The target was a phasin protein from Rhodobacterales.

Target sequence: MTKSKGKQPEIDFAVPLGAAAAIAINPIAAKACVDLMSESARFMAERLQRDMELQMEMLACKNPAALLDVQSRFVKETMAHYTDEASRYMQMVFDASNDIAEDAKTGHSRGYDDVPL

Starting nanobody (VHH), numbered sequentially along the chain: EVQLLESGGGEVQPGGSLRLSCAASGFTFSAAAMSWYRQAPGKQREWVSTILTYGRTLYAESVKGRFTISRDNAKNTLYLQMSSLRAEDTAVYYCAALGVSVDPDSGFALHVFLYWGQGTLVTVKP

Predicted structure:
Amino acid sequence: MTKSKGKQPEIDFAVPLGAAAAIAINPIAAKACVDLMSESARFMAERLQRDMELQMEMLACKNPAALLDVQSRFVKETMAHYTDEASRYMQMVFDASNDIAEDAKTGHSRGYDDVPL
Amino acid sequence: EVQLLESGGGEVQPGGSLRLSCAASGFTFSAAAMSWYRQAPGKQREWVSTILTYGRTLYAESVKGRFTISRDNAKNTLYLQMSSLRAEDTAVYYCAALGVSVDPDSGFALHVFLYWGQGTLVTVKP
């Protein structure tokens, strides 16, 4: 029912309501996004540390054979590090997708309930 | 607050041995490269040794074969075993930590840090 007769405000309420629903944040999805961002920052910090340590090892090398050995090991370890992180990231995305799907099925969100945990 | 507290310094005769310790707190010890530096009176600070996060050790040529660096991540402690000490090893020895942290306020900014201890004096009597 309209609150007043023949006015533009009624139309304005319908439009903002639709936009507000689009802006509504699912707490499960918001947490998943923060977790992915935090993992990315952690990984980047580890990458920078390992890169700095490579520089220290290279500066300590006395001959070209030692330098090649350090570089070869670094490439291998770096490839493994990125592969492991990609697997971790995919697992986090899978878990988040399942949590969001389960929340949609029940019509409840743990973030909307006043749960003491 | 970050703290690096060196101990184990003292006087020793030439050819003697000492073990230095550096107790660390206020940062993730296992994620930092740890180093020893030394400074003799009137001289510039000199790098001595480094142990990397995955356990690889590096030494200055002047101490190679005589000094052994090690770390105990469970105790957040860095060690330097010094042997065959010489008069030129007389200096204040400093513990240093080099690492990267994520700024908790931004959640994404990376900060490279270098922390220093207060130093412990090692004197090798002539």
């Amino acid at each position: 029912m309209t609150k007043s007769k023949g006015k533009q405000p009624e139309i304005d309420f319908a439009v903002p309501l639709g936009a507000a629903a689009a802006i509504a944040i699912n707490p499960i999805a918001a947490k998943a996004c923060v977790d992915l961002m935090s993992e990315s920052a952690r990984f980047m910090a580890e990458r920078l540390q390992r890169d700095m340590e490579l520089q220290m090892e290279m500066l300590a090398c006395k001959n070209p054979a030692a330098l090649l050995d350090v570089q070869s090991r670094f490439v291998k370890e770096t490839m493994a590090h990125y592969t492991d992180e990609a697997s971790r990231y995919m697992q986090m995305v899978f878990d988040a997708s399942n949590d969001i799907a389960e929340d949609a099925k029940t019509g409840h969100s743990r973030g909307y309930d006043d749960v003491p945990l | 607050e970050v703290q690096l507290l060196e101990s184990g310094g003292g006087e020793v005769q030439p050819g003697g041995s000492l073990r230095l310790s550096c107790a660390a707190s206020g940062f993730t010890f296992s994620a930092a490269a740890m180093s020893w530096y030394r400074q003799a009176p009137g001289k510039q600070r000199e790098w001595v040794s480094t142990i990397l996060t995955y356990g690889r050790t590096l030494y200055a040529e002047s101490v190679k074969g005589r000094f052994t660096i090690s770390r105990d991540n469970a105790k957040n402690t860095l060690y330097l075993q010094m042997s065959s000490l010489r008069a030129e090893d007389t200096a204040v020895y400093y513990c240093a930590a080099l690492g990267v942290s994520v700024d908790p306020d931004s959640g994404f900014a990376l900060h490279v840090f270098l922390y220093w201890g207060q130093g412990t004096l090692v004197t090798v009597k002539p």

Nothing was measured in the laboratory; every structure and outcome came from computational prediction.

The first mutant, Arg56Tyr in the binder's CDR2, was predicted to bind worse than the starting design. Arginine had formed a salt bridge with target Glu57, despite lying near the like-charged target Arg73. Tyrosine still rested against Glu57 but could not pair with its charge, a likely reason for the decline. Binder Leu58 and Phe108 also lost contact with target Ala60 and Ala41, respectively.

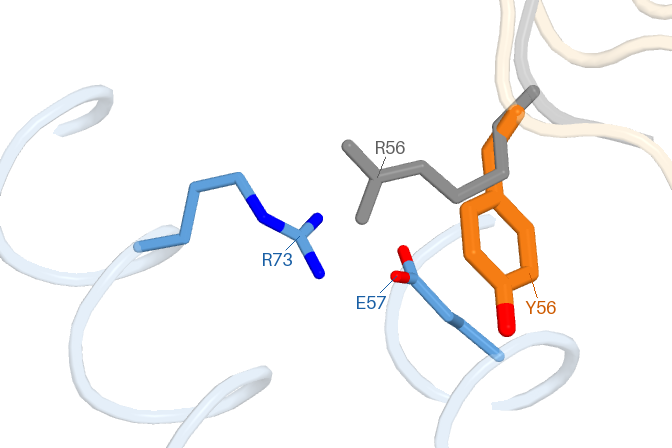
Arg56Tyr beside target Glu57 and Arg73, with the old side chain in gray, the new one in orange and target residues in blue. Dashes in these pictures mark polar contacts in a single prediction; the description keeps to bonds found in a majority of the models.

Ala31Asp, in CDR1, came out far behind in the prediction. Alanine had only grazed target Gln49, and with aspartate the binder could not be placed reliably. So slight a contact did not explain the size of the loss.

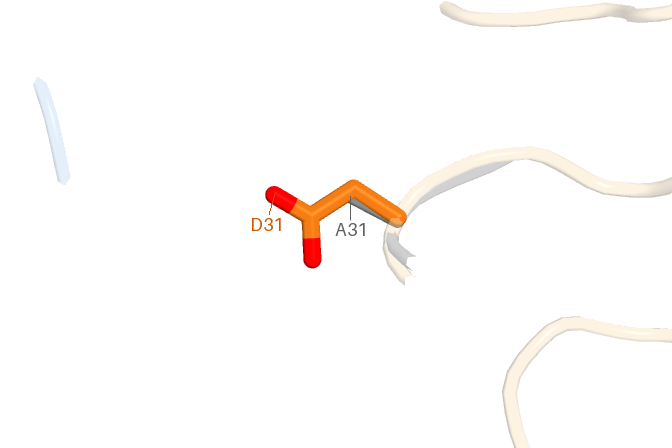
Ala31Asp overlaid on the parent's pose, with no target residue near enough to draw.

Tyr54Phe, in CDR2, left predicted binding about the same and was not kept. Tyrosine had lain against target Glu53 and hydrogen-bonded to target Glu57, whereas phenylalanine lay against target Arg50. Binder Leu58 also lost contact with target Ala60. The hydroxyl's hydrogen bond therefore appeared dispensable.

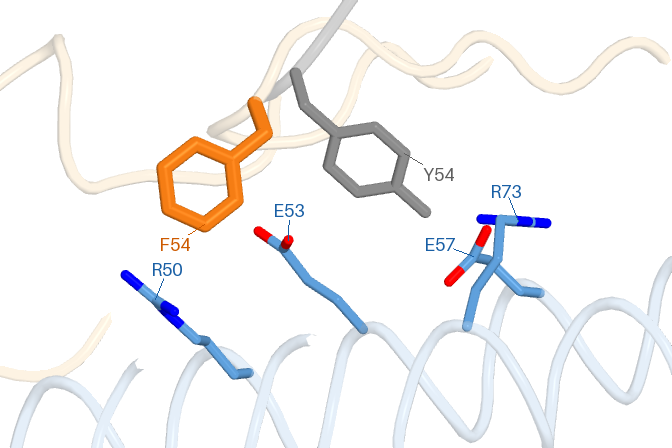
Tyr54Phe with target Arg50, Glu53, Glu57 and Arg73.

Predicted binding was much weaker for Leu58Thr, also in CDR2. Leucine had covered target Met56, Glu57 and Ala60, and the mutant yielded no dependable pose. A shorter, more polar side chain probably could not fill this largely nonpolar patch of helix.

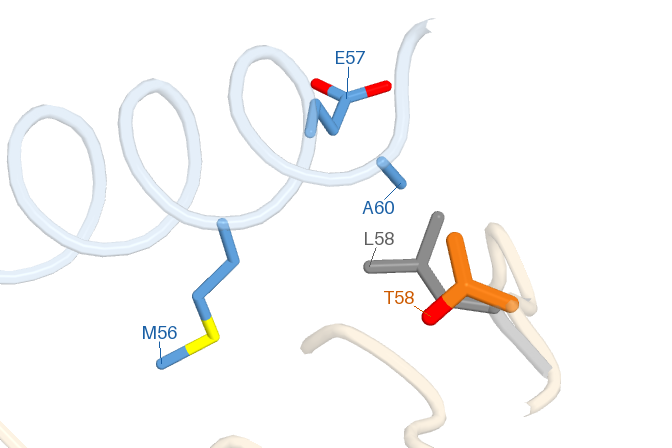
Leu58Thr on the parent's pose, with target Met56, Glu57 and Ala60.

Leu58Phe was predicted to bind far more weakly, again with no reliable placement. Phenylalanine preserved the hydrophobic character, so the patch around target Met56 seemed to require leucine's size and branched shape as well.

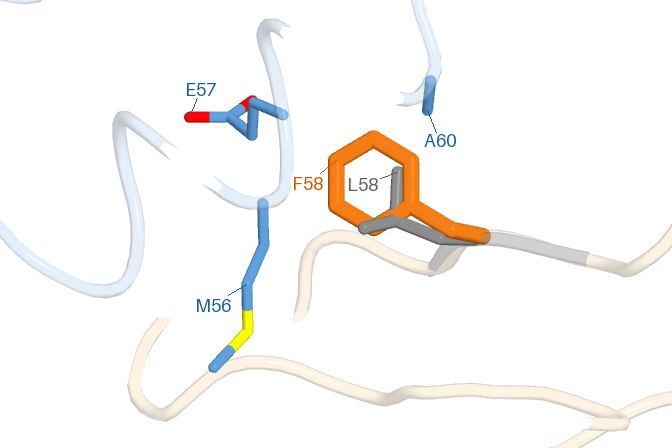
Leu58Phe on the parent's pose, beside target Met56, Glu57 and Ala60.

The CDR2 substitution Thr53Asn was predicted to diminish binding sharply. Threonine had sat against target Gln49 and Glu53, hydrogen-bonding to the latter through both its backbone and its side chain. The mutant's binding geometry was uncertain. Because asparagine can also donate hydrogen bonds, that ability alone was apparently insufficient here.

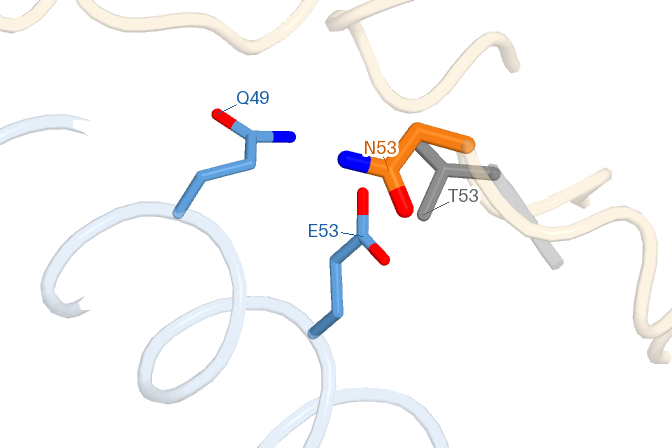
Thr53Asn with target Gln49 and Glu53.

Arg56Gln fell far behind the parent in the prediction, and no trustworthy complex emerged. Glutamine is polar but shorter than arginine and uncharged, so the result was consistent with a need for the salt bridge to target Glu57.

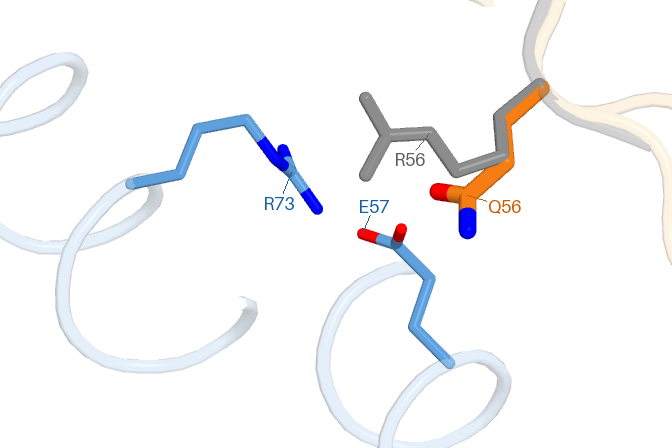
Arg56Gln superimposed on the parent's pose, with target Glu57 and Arg73.

With Thr50Phe, in CDR2, predicted binding was much weaker. Threonine had made only glancing contact with target Met56, and the mutant had no well-defined pose. There may have been too little room for a ring, although the contacts did not establish this.

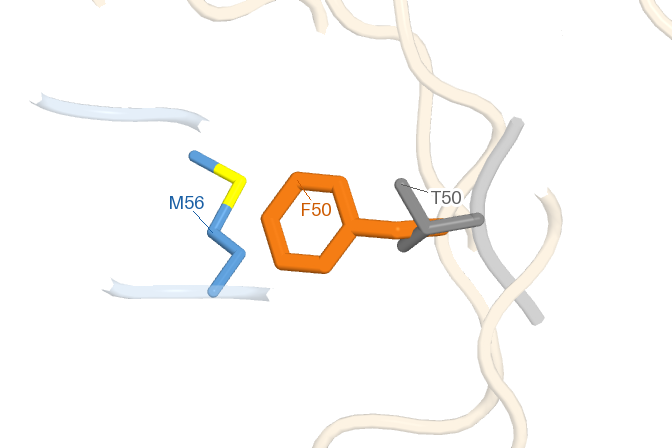
Thr50Phe next to target Met56.

Tyr54Leu was predicted to bind better and became the new parent. It gave up tyrosine's packing against target Glu53 and hydrogen bond to target Glu57, and the leucine only brushed target Arg50 and Glu77. Binder Leu58 also lost contact with target Ala60. These contacts did not account for the gain. Since phenylalanine had made little difference, a smaller, nonaromatic side chain may simply have been easier to accommodate.

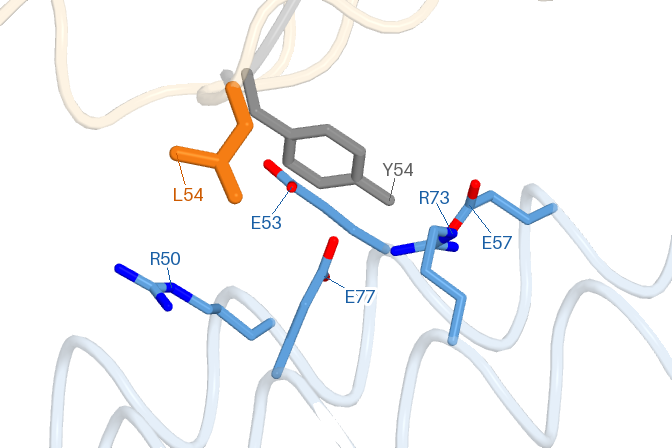
Tyr54Leu among target Arg50, Glu53, Glu57, Arg73 and Glu77.

On this parent, the CDR3 substitution Val102Gln was predicted to bind far worse. Valine had rested on target Ala41, a pairing of small nonpolar side chains. The mutant adopted a different pose, with glutamine lightly touching target Ala20 and Ala24. A longer, polar side chain probably suited the original site poorly.

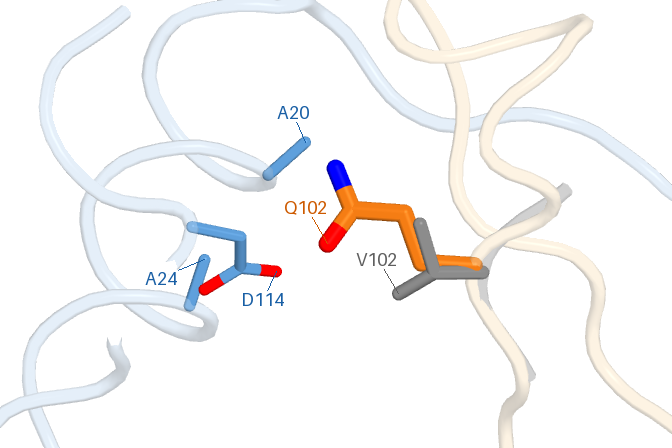
Val102Gln with the parent overlaid on the mutant's pose, showing target Ala20, Ala24 and Asp114.

Leu110His, also in CDR3, came out far behind in the prediction. Leucine had packed against target Met44 and Ala45, whereas histidine only skimmed target Phe13, Ala14 and Val15 in a rearranged complex. This suggested that the original patch favored an aliphatic side chain over a polar ring.

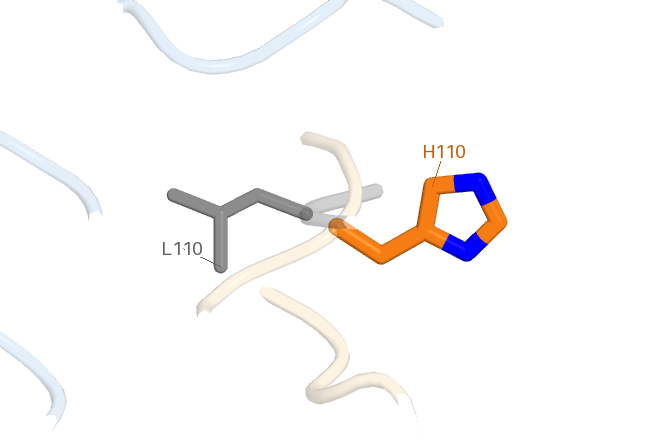
Leu110His with the parent overlaid on the mutant's pose and no target residue near enough to draw.

Arg56Leu was predicted to diminish binding greatly. In the current parent, arginine both formed the salt bridge to target Glu57 and lay against target Arg73. Leucine offered neither the charge nor the reach, which may explain why the binder could not be positioned with confidence.

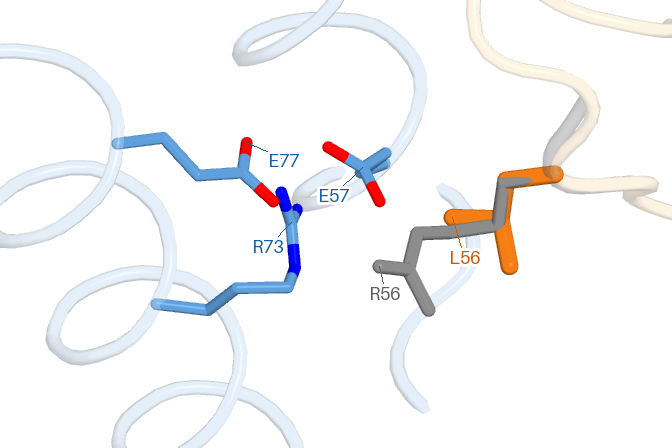
Arg56Leu on the parent's pose, with target Glu57, Arg73 and Glu77.

For Thr50Arg, predicted binding was far weaker than for the parent. Replacing the small residue at the edge of target Met56 again left no credible pose. An aromatic and a charged side chain had now fared alike here, pointing to bulk as the likely shared problem.

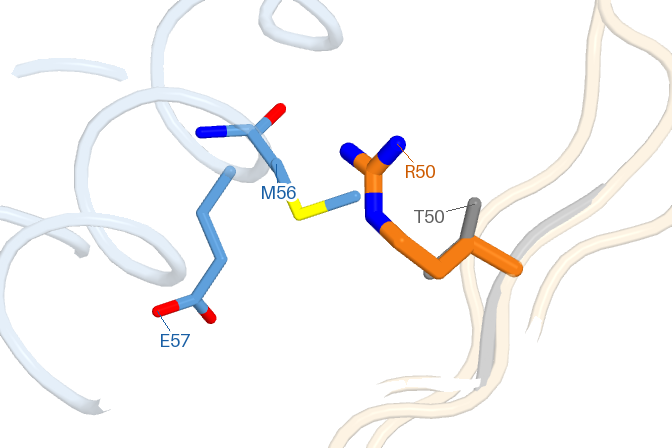
Thr50Arg on the parent's pose, near target Met56 and Glu57.

The CDR3 mutant Phe108His was predicted to bind much more weakly. Phenylalanine had spanned target Met37, Ser38 and Ala41, but the mutant docked differently, with histidine against target Leu17. A ring alone was apparently not enough, and phenylalanine's larger, nonpolar surface probably mattered.

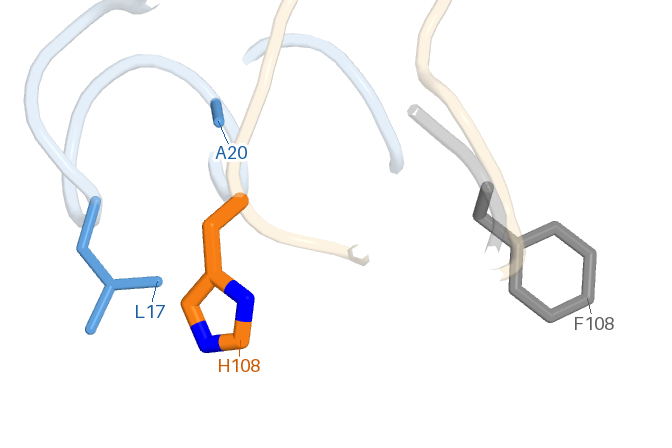
Phe108His with the parent overlaid on the mutant's pose, showing target Leu17 and Ala20.

Leu58Tyr was predicted to bind far worse. Leucine contacted target Met56 and Glu57 in this parent, while the mutant gave no reliable arrangement. Together with the threonine and phenylalanine results, this implied a close fit that tolerated neither a shorter side chain nor a bulky ring.

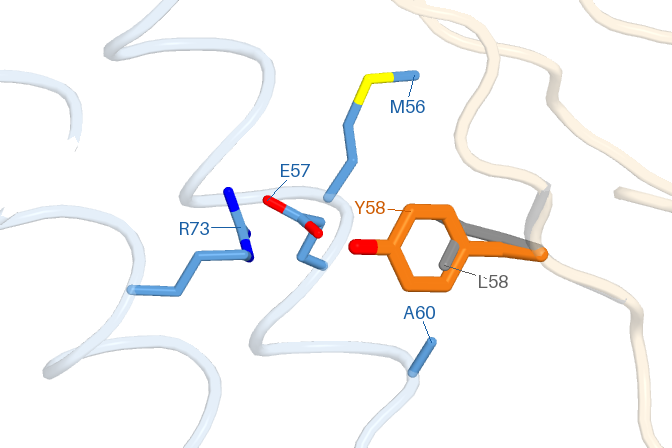
Leu58Tyr on the parent's pose, with target Met56, Glu57, Ala60 and Arg73.

Thr53His was predicted to boost binding and was carried forward with Tyr54Leu. Histidine retained the packing against target Gln49 and Glu53, as well as the backbone and side-chain hydrogen bonds to Glu53. It also reached target Glu46, adding packing and a hydrogen bond, while binder Leu58 regained contact with target Ala60. The imidazole ring may have bridged the glutamates, two helical turns apart, with a geometry that asparagine lacked, although asparagine had been tried on the earlier parent.

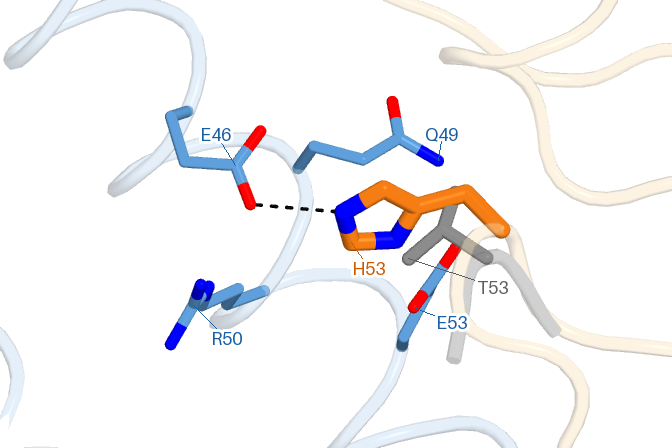
Thr53His with target Glu46, Gln49, Arg50 and Glu53.

Against the doubly substituted parent, Arg56Ile came out far behind in the prediction. Arginine had still engaged target Glu57 and Arg73, and the mutant's placement was unresolved. As with leucine, a short hydrocarbon side chain seemed unable to replace the charge pair.

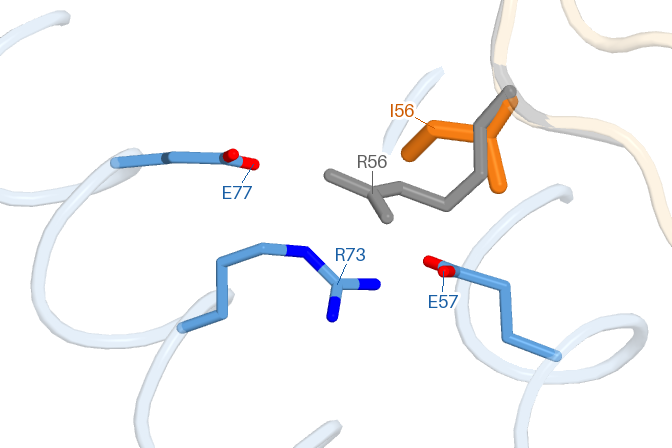
Arg56Ile on the parent's pose, beside target Glu57, Arg73 and Glu77.

Predicted binding was much weaker with Arg56Trp, which produced no convincing pose. Tryptophan's large surface apparently did not compensate for the lost salt bridge to target Glu57. Every replacement at this position had removed the positive charge and been unfavorable, with tyrosine the least damaging.

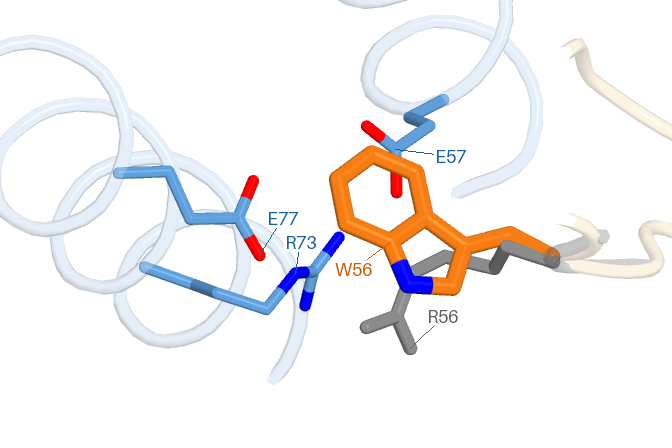
Arg56Trp on the parent's pose, with target Glu57, Arg73 and Glu77.

The best design overall was Thr53His/Tyr54Leu. It was predicted to bind far more tightly than the starting nanobody, and its interface was modelled with confidence.

Final sequence: EVQLLESGGGEVQPGGSLRLSCAASGFTFSAAAMSWYRQAPGKQREWVSTILHLGRTLYAESVKGRFTISRDNAKNTLYLQMSSLRAEDTAVYYCAALGVSVDPDSGFALHVFLYWGQGTLVTVKP

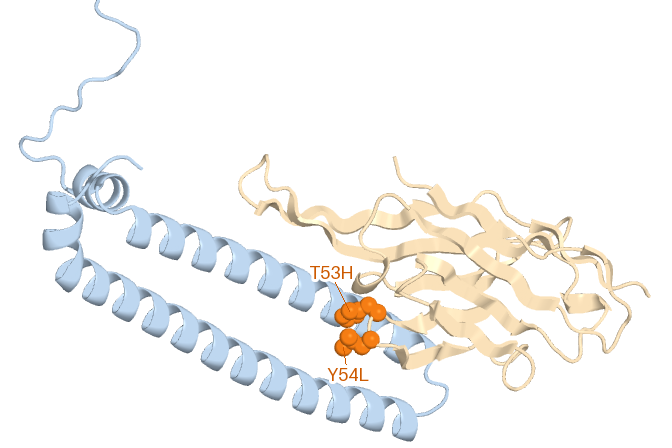
The whole final complex, with the target in pale blue, the binder in pale orange and the Thr53His/Tyr54Leu side chains as orange spheres.

Overall, the predictions favored a binder that matched the changing chemistry of the target's helical stretch from Met37 to Ala60. The nonpolar end called for hydrophobic CDR3 side chains: Phe108 on target Met37, Ser38 and Ala41, Val102 on target Ala41, and Leu110 on target Met44 and Ala45. Binder Leu98, Val100 and Val112 continued this surface across target Leu48, Met52 and Met56, and the backbones of Leu98 and Val100 hydrogen-bonded to target Gln49. Binder Ala33 and Leu52 packed around target Glu53. In the framework, Glu61 formed a salt bridge with target loop residue Lys62, which also lay near the like-charged binder Lys64. Positions 33, 52, 61, 64, 98, 100 and 112 of the binder were never varied, so their roles rested on modelled contacts alone.

In CDR2, the predictions favored histidine at 53 to link target Glu46 and Glu53, arginine at 56 to pair with target Glu57, and leucine at 58 to fit against target Met56 and Ala60. Leucine was preferred to an aromatic residue at binder position 54, although it made little contact. The binder changes that the predictions argued against were polar replacements at 102, 108 and 110, loss of the charge at 56, threonine or aromatic rings at 58, bulky residues at 50, asparagine at 53 and aspartate at 31.